# A nanobody against a peptidase inhibitor I78 family protein

The binder covered a helix and a neighbouring strand on the target, a peptidase inhibitor I78 family protein from Xanthomonadaceae. This surface combined hydrophobic side chains with charged residues and glycine-containing loops.

Target sequence, possibly a single domain: MLSGCISSVGPRVSGSGRCSDESLHWAVGQPANEENMRRISRESGAGLVNPIGPDRSVQKDHRDDRLRVFIDANNVIQAARCE

Starting nanobody sequence: EVQLVESGGGLVRAGGSLRLSCAASLRTGVSFVLLEGWFRQDPGKEREFVAAIIVITGRTSYPDSVKGRFTISKDNARNAVYLQMNNLKPEDTAVYYCAVIALSRTSGSWKDYWGQGTQVTVSS

This is the structural model for those sequences.
């Protein structure tokens, strides 16, 4: 069984929204709960949202449509970046 | 427990179509589903992203290799996710996996959930 595979995949978006992280600073320090992840997904405009835990390394790829949400061991958002 | 079960794979001639389905028993295992998607894997290679939908926004994402040919959709009434695969090519031959990113109800952590896969074989 593969672990972490979804979070390591960055799709190339064609004809869909783009990702913006300029207005997501409010999320840092907030719990990565349902309400906050709904809001961050909508506000980013992303076609793909990857929550990334503290033990997860990110793959060396770039996507215009992906928001990576870095989350610590307490389920607290540390960063949200379009990459 | 969370379980994902794929169906709809098979053997099809090039140019044909298949529709894959993913039935999920997620309600008892997760509190919030963020993303549903499809991946595929050739023997000896890493899994390749094929399609994703963000559940709450409806936005979809595809790689160039399948865009215009594959469509992910969700049927809320049946609580099912589909991958419509048109104009299939021999290079689409792979095991296709349904996947979900969701907030686990028991651990409170975000987890990736995977099905066991369904074989798609496209003959020339």
């Amino acid at each position: 069984m593969l672990s972490g595979c979804i979070s390591s995949v960055g799709p190339r978006v064609s004809g869909s929204g783009r990702c913006s992280d300029e207005s997501l600073h409010w999320a840092v320090g907030q719990p990565a709960n349902e309400e906050n992840m709904r809001r961050i997904s909508r506000e980013s405009g992303a076609g793909l949202v990857n929550p990334i835990g503290p033990d997860r390394s990110v793959q060396k790829d770039h996507r215009d449509d992906r928001l990576r949400v870095f989350i610590d061991a307490n389920n607290v958002i540390q960063a949200a970046r379009c990459e | 427990e969370v379980q994902l079960v794929e169906s709809g794979g098979g053997l099809v001639r090039a140019g044909g179509s298949l529709r894959l389905s993913c039935a999920a028993s997620l309600r008892t295992g997760v509190s919030f589903v963020l993303l549903e998607g499809w991946f595929r894997q050739d023997p000896g290679k890493e899994r390749e992203f094929v399609a994703a939908i963000i559940v709450i926004t409806g936005r979809t994402s595809y790689p160039d290799s399948v865009k215009g040919r594959f469509t992910i959709s969700k049927d809320n009434a049946r609580n099912a996710v589909y991958l419509q695969m048109n104009n299939l090519k021999p290079e689409d031959t792979a095991v296709y996996y349904c996947a979900v990113i969701a907030l686990s109800r028991t651990s409170g952590s975000w987890k990736d959930y995977w099905g066991q896969g369904t074989q798609v074989t496209v003959s020339s």

Numbering is sequential along each chain, with no antibody scheme applied. All structures and binding changes were computed rather than measured, reflecting how a predictive model judged each variant's interface. Each step mutated the best binder so far, the incumbent, and was compared with it.

## Step 1: Leu34Phe + Thr60Leu + Ser61Arg

These mutations were predicted to weaken binding greatly, and no reliable complex emerged. In the incumbent, CDR1's Leu34 lay against target Val49 and Pro51, while in CDR2 Thr60 grazed the target and Ser61 hydrogen-bonded to target Asp65. All the replacements were larger, so crowding was a plausible cause.

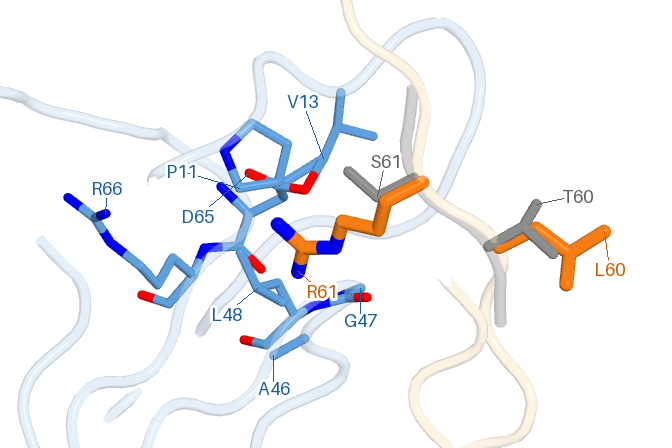
Ser61Arg and Thr60Leu overlaid on the earlier pose, with old side chains gray, new ones orange and target residues, including Gly47, Leu48 and Asp65, blue. Only one of the repeated predictions is pictured each time, with dashes for its possible hydrogen bonds; the discussion ignores those that don't recur across predictions.

## Step 2: Ile56Val + Ser61Leu + Asp112Leu

The predicted effect was strongly negative, leaving the binder's placement uncertain. Ile56 had rested on target Arg38 and Ser41, and valine shortened it only slightly. The leucines, however, could reproduce neither Ser61's hydrogen bond nor the salt bridge from CDR3's Asp112 to target Arg56.

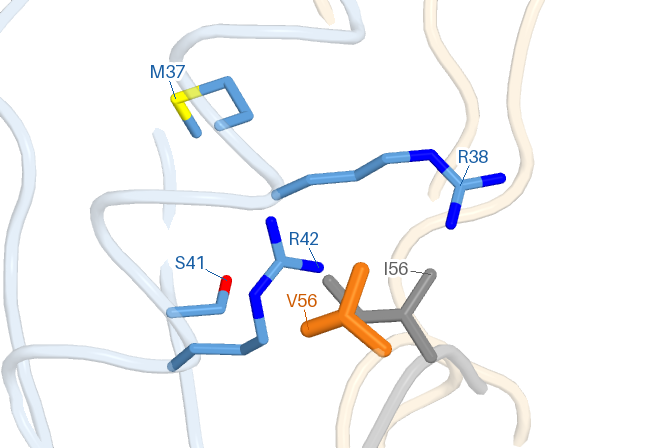
Ile56Val overlaid on the earlier pose, near target Arg38 and Ser41.

## Step 3: Arg59Ser + Ala99Ser + Asp112Glu

Predicted binding was essentially unchanged, and the incumbent stayed. In a shifted pose, Ser59 only brushed the target loop where Arg59 had met Gly45 and Gly47, and position 99 lost contact with target Ile6. Glu112 kept the bridge to target Arg56, suggesting that charge mattered more there than length.

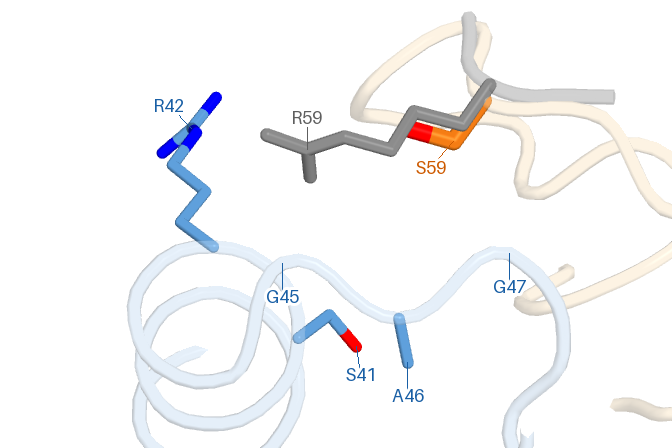
Arg59Ser beside target Gly45, Ala46 and Gly47.

## Step 4: Phe32Asn + Ile56Ser + Thr60Gln + Ile101Val

This combination was predicted to weaken binding sharply and gave no trustworthy pose. Phe32 had leaned on Glu34 and Arg38 of the target helix, and CDR3's Ile101 on target Ile6 and Pro51. Shrinking both, along with Ile56, probably removed too much nonpolar surface.

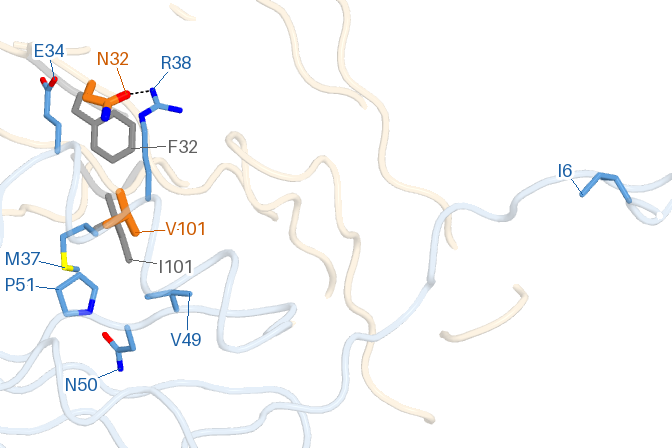
Ile101Val and Phe32Asn with target Glu34, Arg38 and Pro51.

## Step 5: Leu35Ile + Ile54Met + Trp110Asp + Asp112Ile

A large negative effect was predicted, with no dependable complex. Leu35 and Ile54 had both touched target Leu48, and their replacements stayed hydrophobic. The CDR3 mutations were more drastic, removing the salt bridge and Trp110, whose ring had covered target Met37, Pro51 and Ile71 and hydrogen-bonded to the target backbone at Ala32.

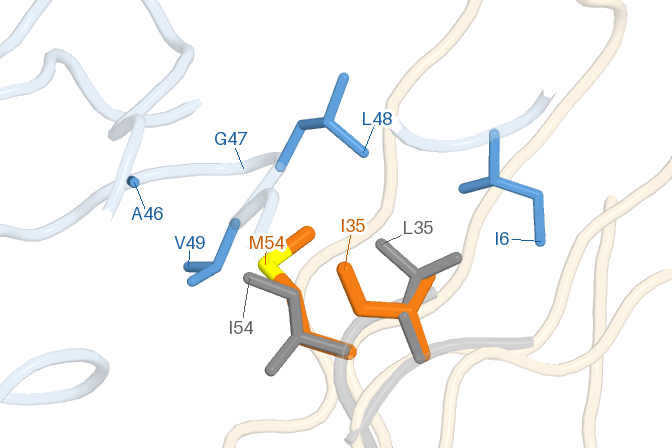
Ile54Met and Leu35Ile overlaid on the earlier pose, beside target Gly47, Leu48 and Val49.

## Step 6: Leu35Ile + Ile56Asp + Ser61Asp + Leu103Gly

The model predicted much weaker binding and could not place the binder convincingly. Leu103 had only skimmed the target, whereas Ser61 had bonded to target Asp65. Aspartate at 61 may have repelled that acid, and aspartate at 56 gave up hydrophobic contact with the helix.

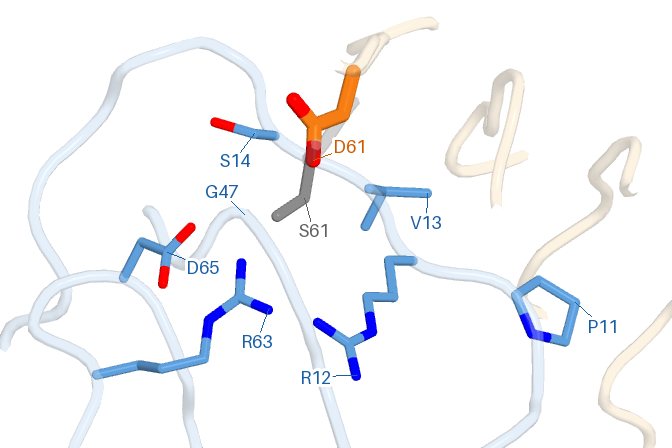
Ser61Asp near target Arg63 and Asp65.

## Step 7: Phe32Gln + Ala52Trp + Leu103Tyr + Trp110Met

Here the predicted effect was heavily negative, and the pose was unresolved. The aromatic rings at 32 and 110 disappeared, while bulky rings replaced Ala52, which had grazed target Leu48, and Leu103. Lost packing or new crowding could each have been responsible.

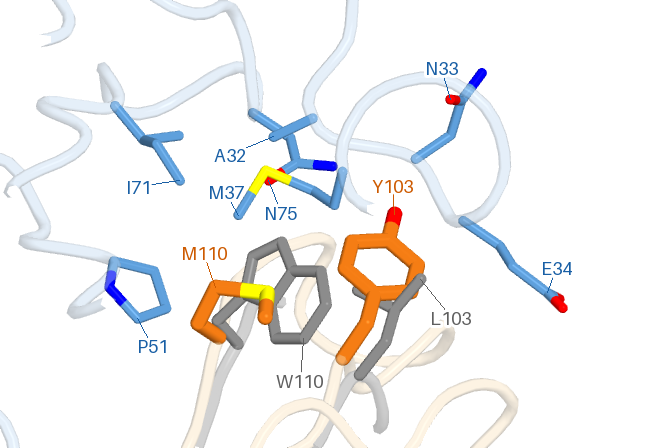
Leu103Tyr and Trp110Met overlaid on the earlier pose, near target Ala32, Met37, Pro51 and Asn75.

## Step 8: Ile56Val + Gly58Asp

This CDR2 pair was predicted to strengthen binding and became the incumbent. Val56 kept contact with target Arg38 but not Ser41, and position 58 still had no stable partner. Nearby, binder Arg59 gained contact with target Ala46, and binder Ser61 with target Gly47, hinting that the loop had settled differently. Valine's acceptability here pointed to the leucines as the likelier problem in step 2.

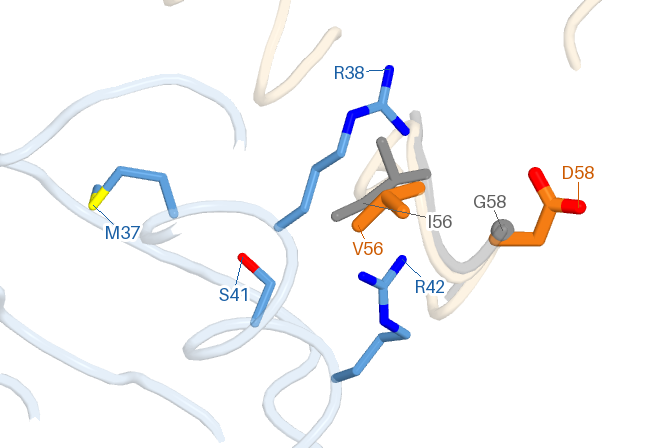
Ile56Val and Gly58Asp with target Arg38, Ser41 and Arg42.

## Step 9: Thr28Pro + Gly29Ser + Gly108Gln

The predicted effect was positive, and these mutations were carried forward. The contacts did not explain the gain: positions 28 and 29 had no lasting target contact, position 108 still only brushed target Asn75, and binder Arg59 lost a hydrogen bond to the backbone of target Gly45. Adding proline and removing glycines might have stiffened the loops.

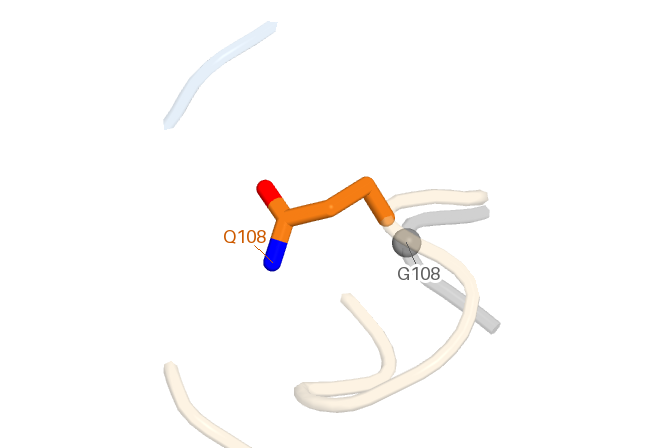
Gly108Gln, with no target residue close enough to be drawn.

## Step 10: Asp58Asn + Leu103His + Ser109His

Binding was predicted to weaken markedly. His103 pressed against target Asn75, which leucine had only skimmed, while positions 58 and 109 remained without steady partners. The pose shifted, and despite some new contacts, binder Phe32 left target Arg38 and binder Ile54 left target Val49. A closer contact at the edge may have disturbed the centre.

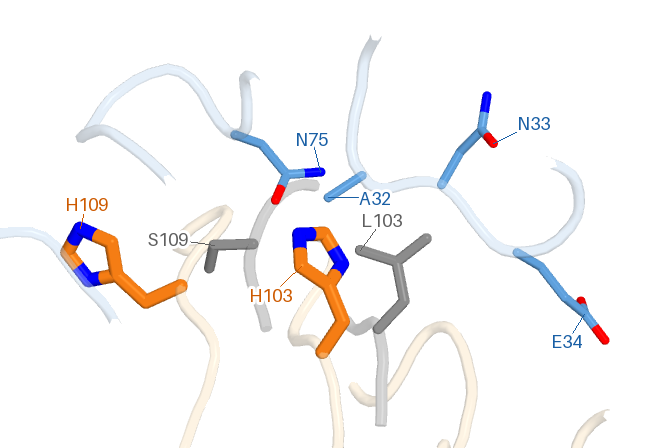
Leu103His and Ser109His near target Ala32, Asn33, Glu34 and Asn75.

## Step 11: Trp110Gln + Asp112His

These CDR3 mutations had a large negative predicted effect. The binder adopted a different pose, with Gln110 hydrogen-bonding to target Asn50 and the backbone of target Ile6 and Pro51. His112 merely grazed the target's N-terminal segment. The new bonds apparently could not replace the tryptophan's packing and the salt bridge.

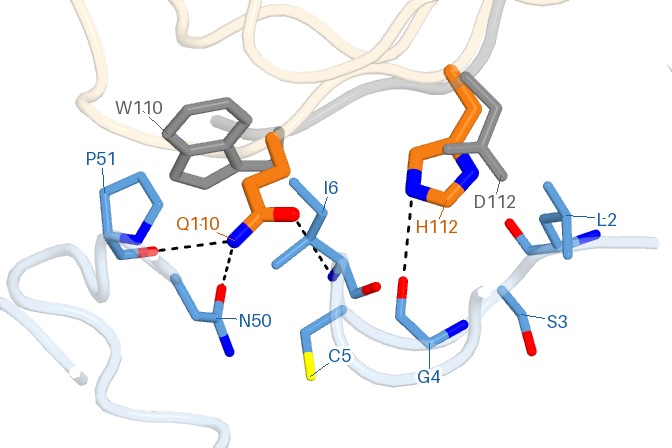
Trp110Gln and Asp112His, with the old binder overlaid on the new pose, near target Ser3, Ile6, Asn50 and Pro51.

## Step 12: Ile54Phe + Thr57Ser

The pair was predicted to weaken binding substantially. Ile54 had fitted against target Gly47, Leu48 and Val49, but Phe54 made only glancing contact in a shifted pose. Ser57 lost threonine's contact with target Arg42. The phenyl ring may have been too large to sit against the strand.

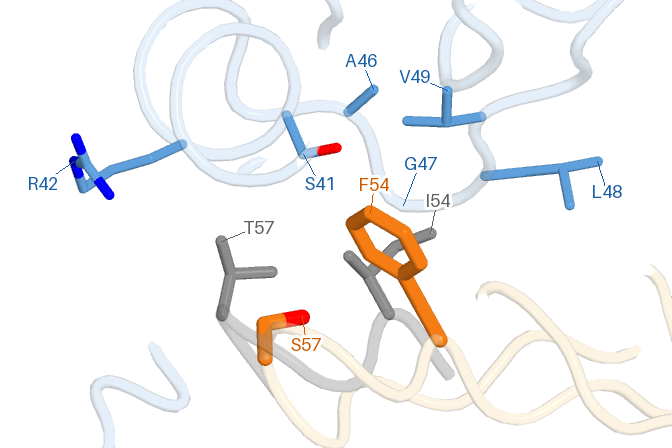
Ile54Phe and Thr57Ser with target Arg42, Gly47, Leu48 and Val49.

## Step 13: Phe32Pro + Trp110Ser

A steeply negative effect was predicted, and no credible pose remained. As in step 7, the binder lost both the ring lying along the target helix and the ring spanning target Met37 and Pro51. Neither small replacement was likely to cover those surfaces.

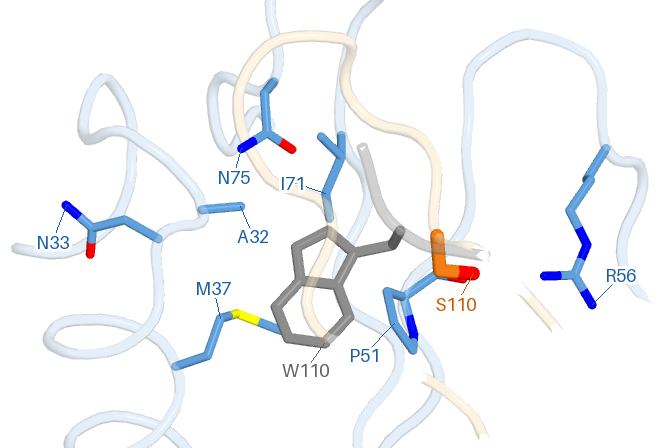
Trp110Ser overlaid on the earlier pose, near target Ala32, Met37, Pro51 and Ile71.

## Step 14: Val33Ile + Leu35Asn + Ile54Asn + Val55Thr

This set was predicted to strengthen binding and replaced the incumbent. Asn35 kept leucine's contact with target Leu48 and added hydrogen bonds to the backbone of target Gly47 and Val49. Asn54 gave up some of isoleucine's packing but hydrogen-bonded to target Ser41 and, backbone to backbone, to target Gly47. Positions 33 and 55 had no stable contacts.

Elsewhere, binder Leu34 reached target Met37 and binder Val56 regained target Ser41, though residues 59 to 61 lost some earlier contacts. The asparagines probably suited the strand's available backbone groups, but neither was tested alone.

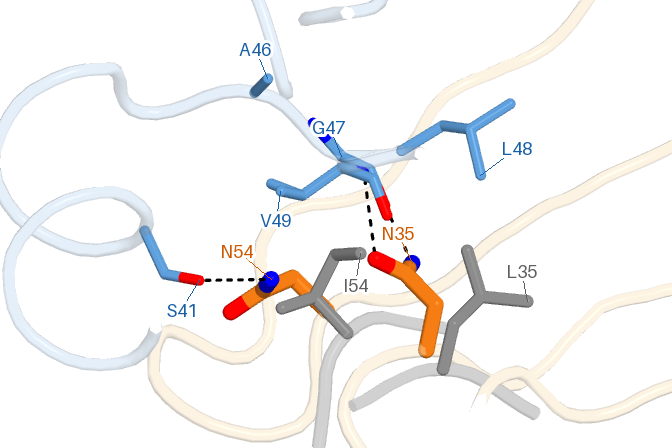
Ile54Asn and Leu35Asn beside target Ser41, Gly47, Leu48 and Val49.

## Step 15: Asn35Tyr + Thr60Ala + Ile101Leu

Much weaker binding was predicted. Tyr35 lay against the strand and kept the bond to target Val49 but lost the one to Gly47. Ala60 lost threonine's hydrogen bonds to the target backbone at Gly15 and Gly17, and Leu101 traded target Asn50 for Ile6. The pose shifted and binder Leu34 left target Met37 and Pro51, perhaps displaced by tyrosine's bulk.

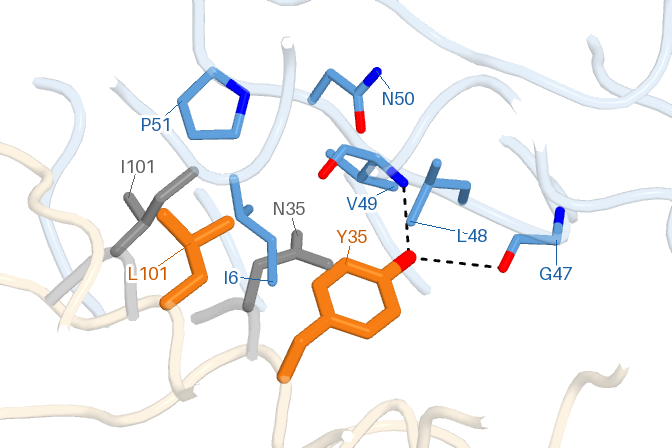
Asn35Tyr and Ile101Leu with target Ile6, Gly47, Val49 and Pro51.

## Step 16: Leu34Arg + Ser61Asn

The predicted effect was severely negative, with no reliable placement. Leu34 had nestled among target Met37, Val49 and Pro51, an unpromising site for a charge. Ser61 had bonded to the target backbone at Gly47, Leu48 and Asp65, where even asparagine may have been too large.

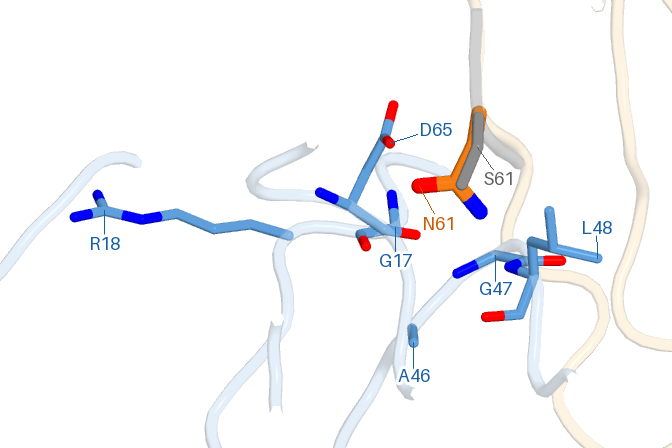
Ser61Asn overlaid on the earlier pose, near target Gly47, Leu48 and Asp65.

## The final design

The best design came from step 14 and carried the mutations of steps 8, 9 and 14. It had a confidently modelled interface and was predicted to bind far more strongly than the start.

Final sequence: EVQLVESGGGLVRAGGSLRLSCAASLRPSVSFILNEGWFRQDPGKEREFVAAINTVTDRTSYPDSVKGRFTISKDNARNAVYLQMNNLKPEDTAVYYCAVIALSRTSQSWKDYWGQGTQVTVSS

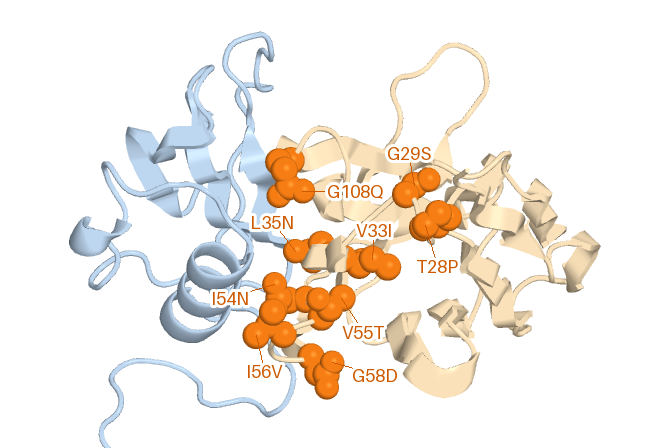
The whole final complex, with the target pale blue, the binder pale orange and side chains differing from the start as orange spheres.

## What this target wants from a binder

The predictions favored hydrophobic cover for the target's helix and strand: binder Leu34, Ile101 and Trp110 around target Pro51, Phe32 against target Glu34 and Arg38, and Val56 and Thr57 along the helix. Beside this packing they favored compact hydrogen-bonding residues, with asparagines at 35 and 54 near target Gly47, threonine at 60 by the target's Gly15 loop, and serine at 61 by target Asp65. Position 112 was best kept acidic to meet target Arg56.

Designs fared poorly when they removed Phe32 or Trp110, put an aromatic ring at 35 or 54, replaced Leu34 with phenylalanine or arginine, enlarged Ser61 or dropped the charge at 112. Because mutations always came in groups, these predicted preferences remained inferences, best supported at the repeatedly varied positions 32, 61, 110 and 112.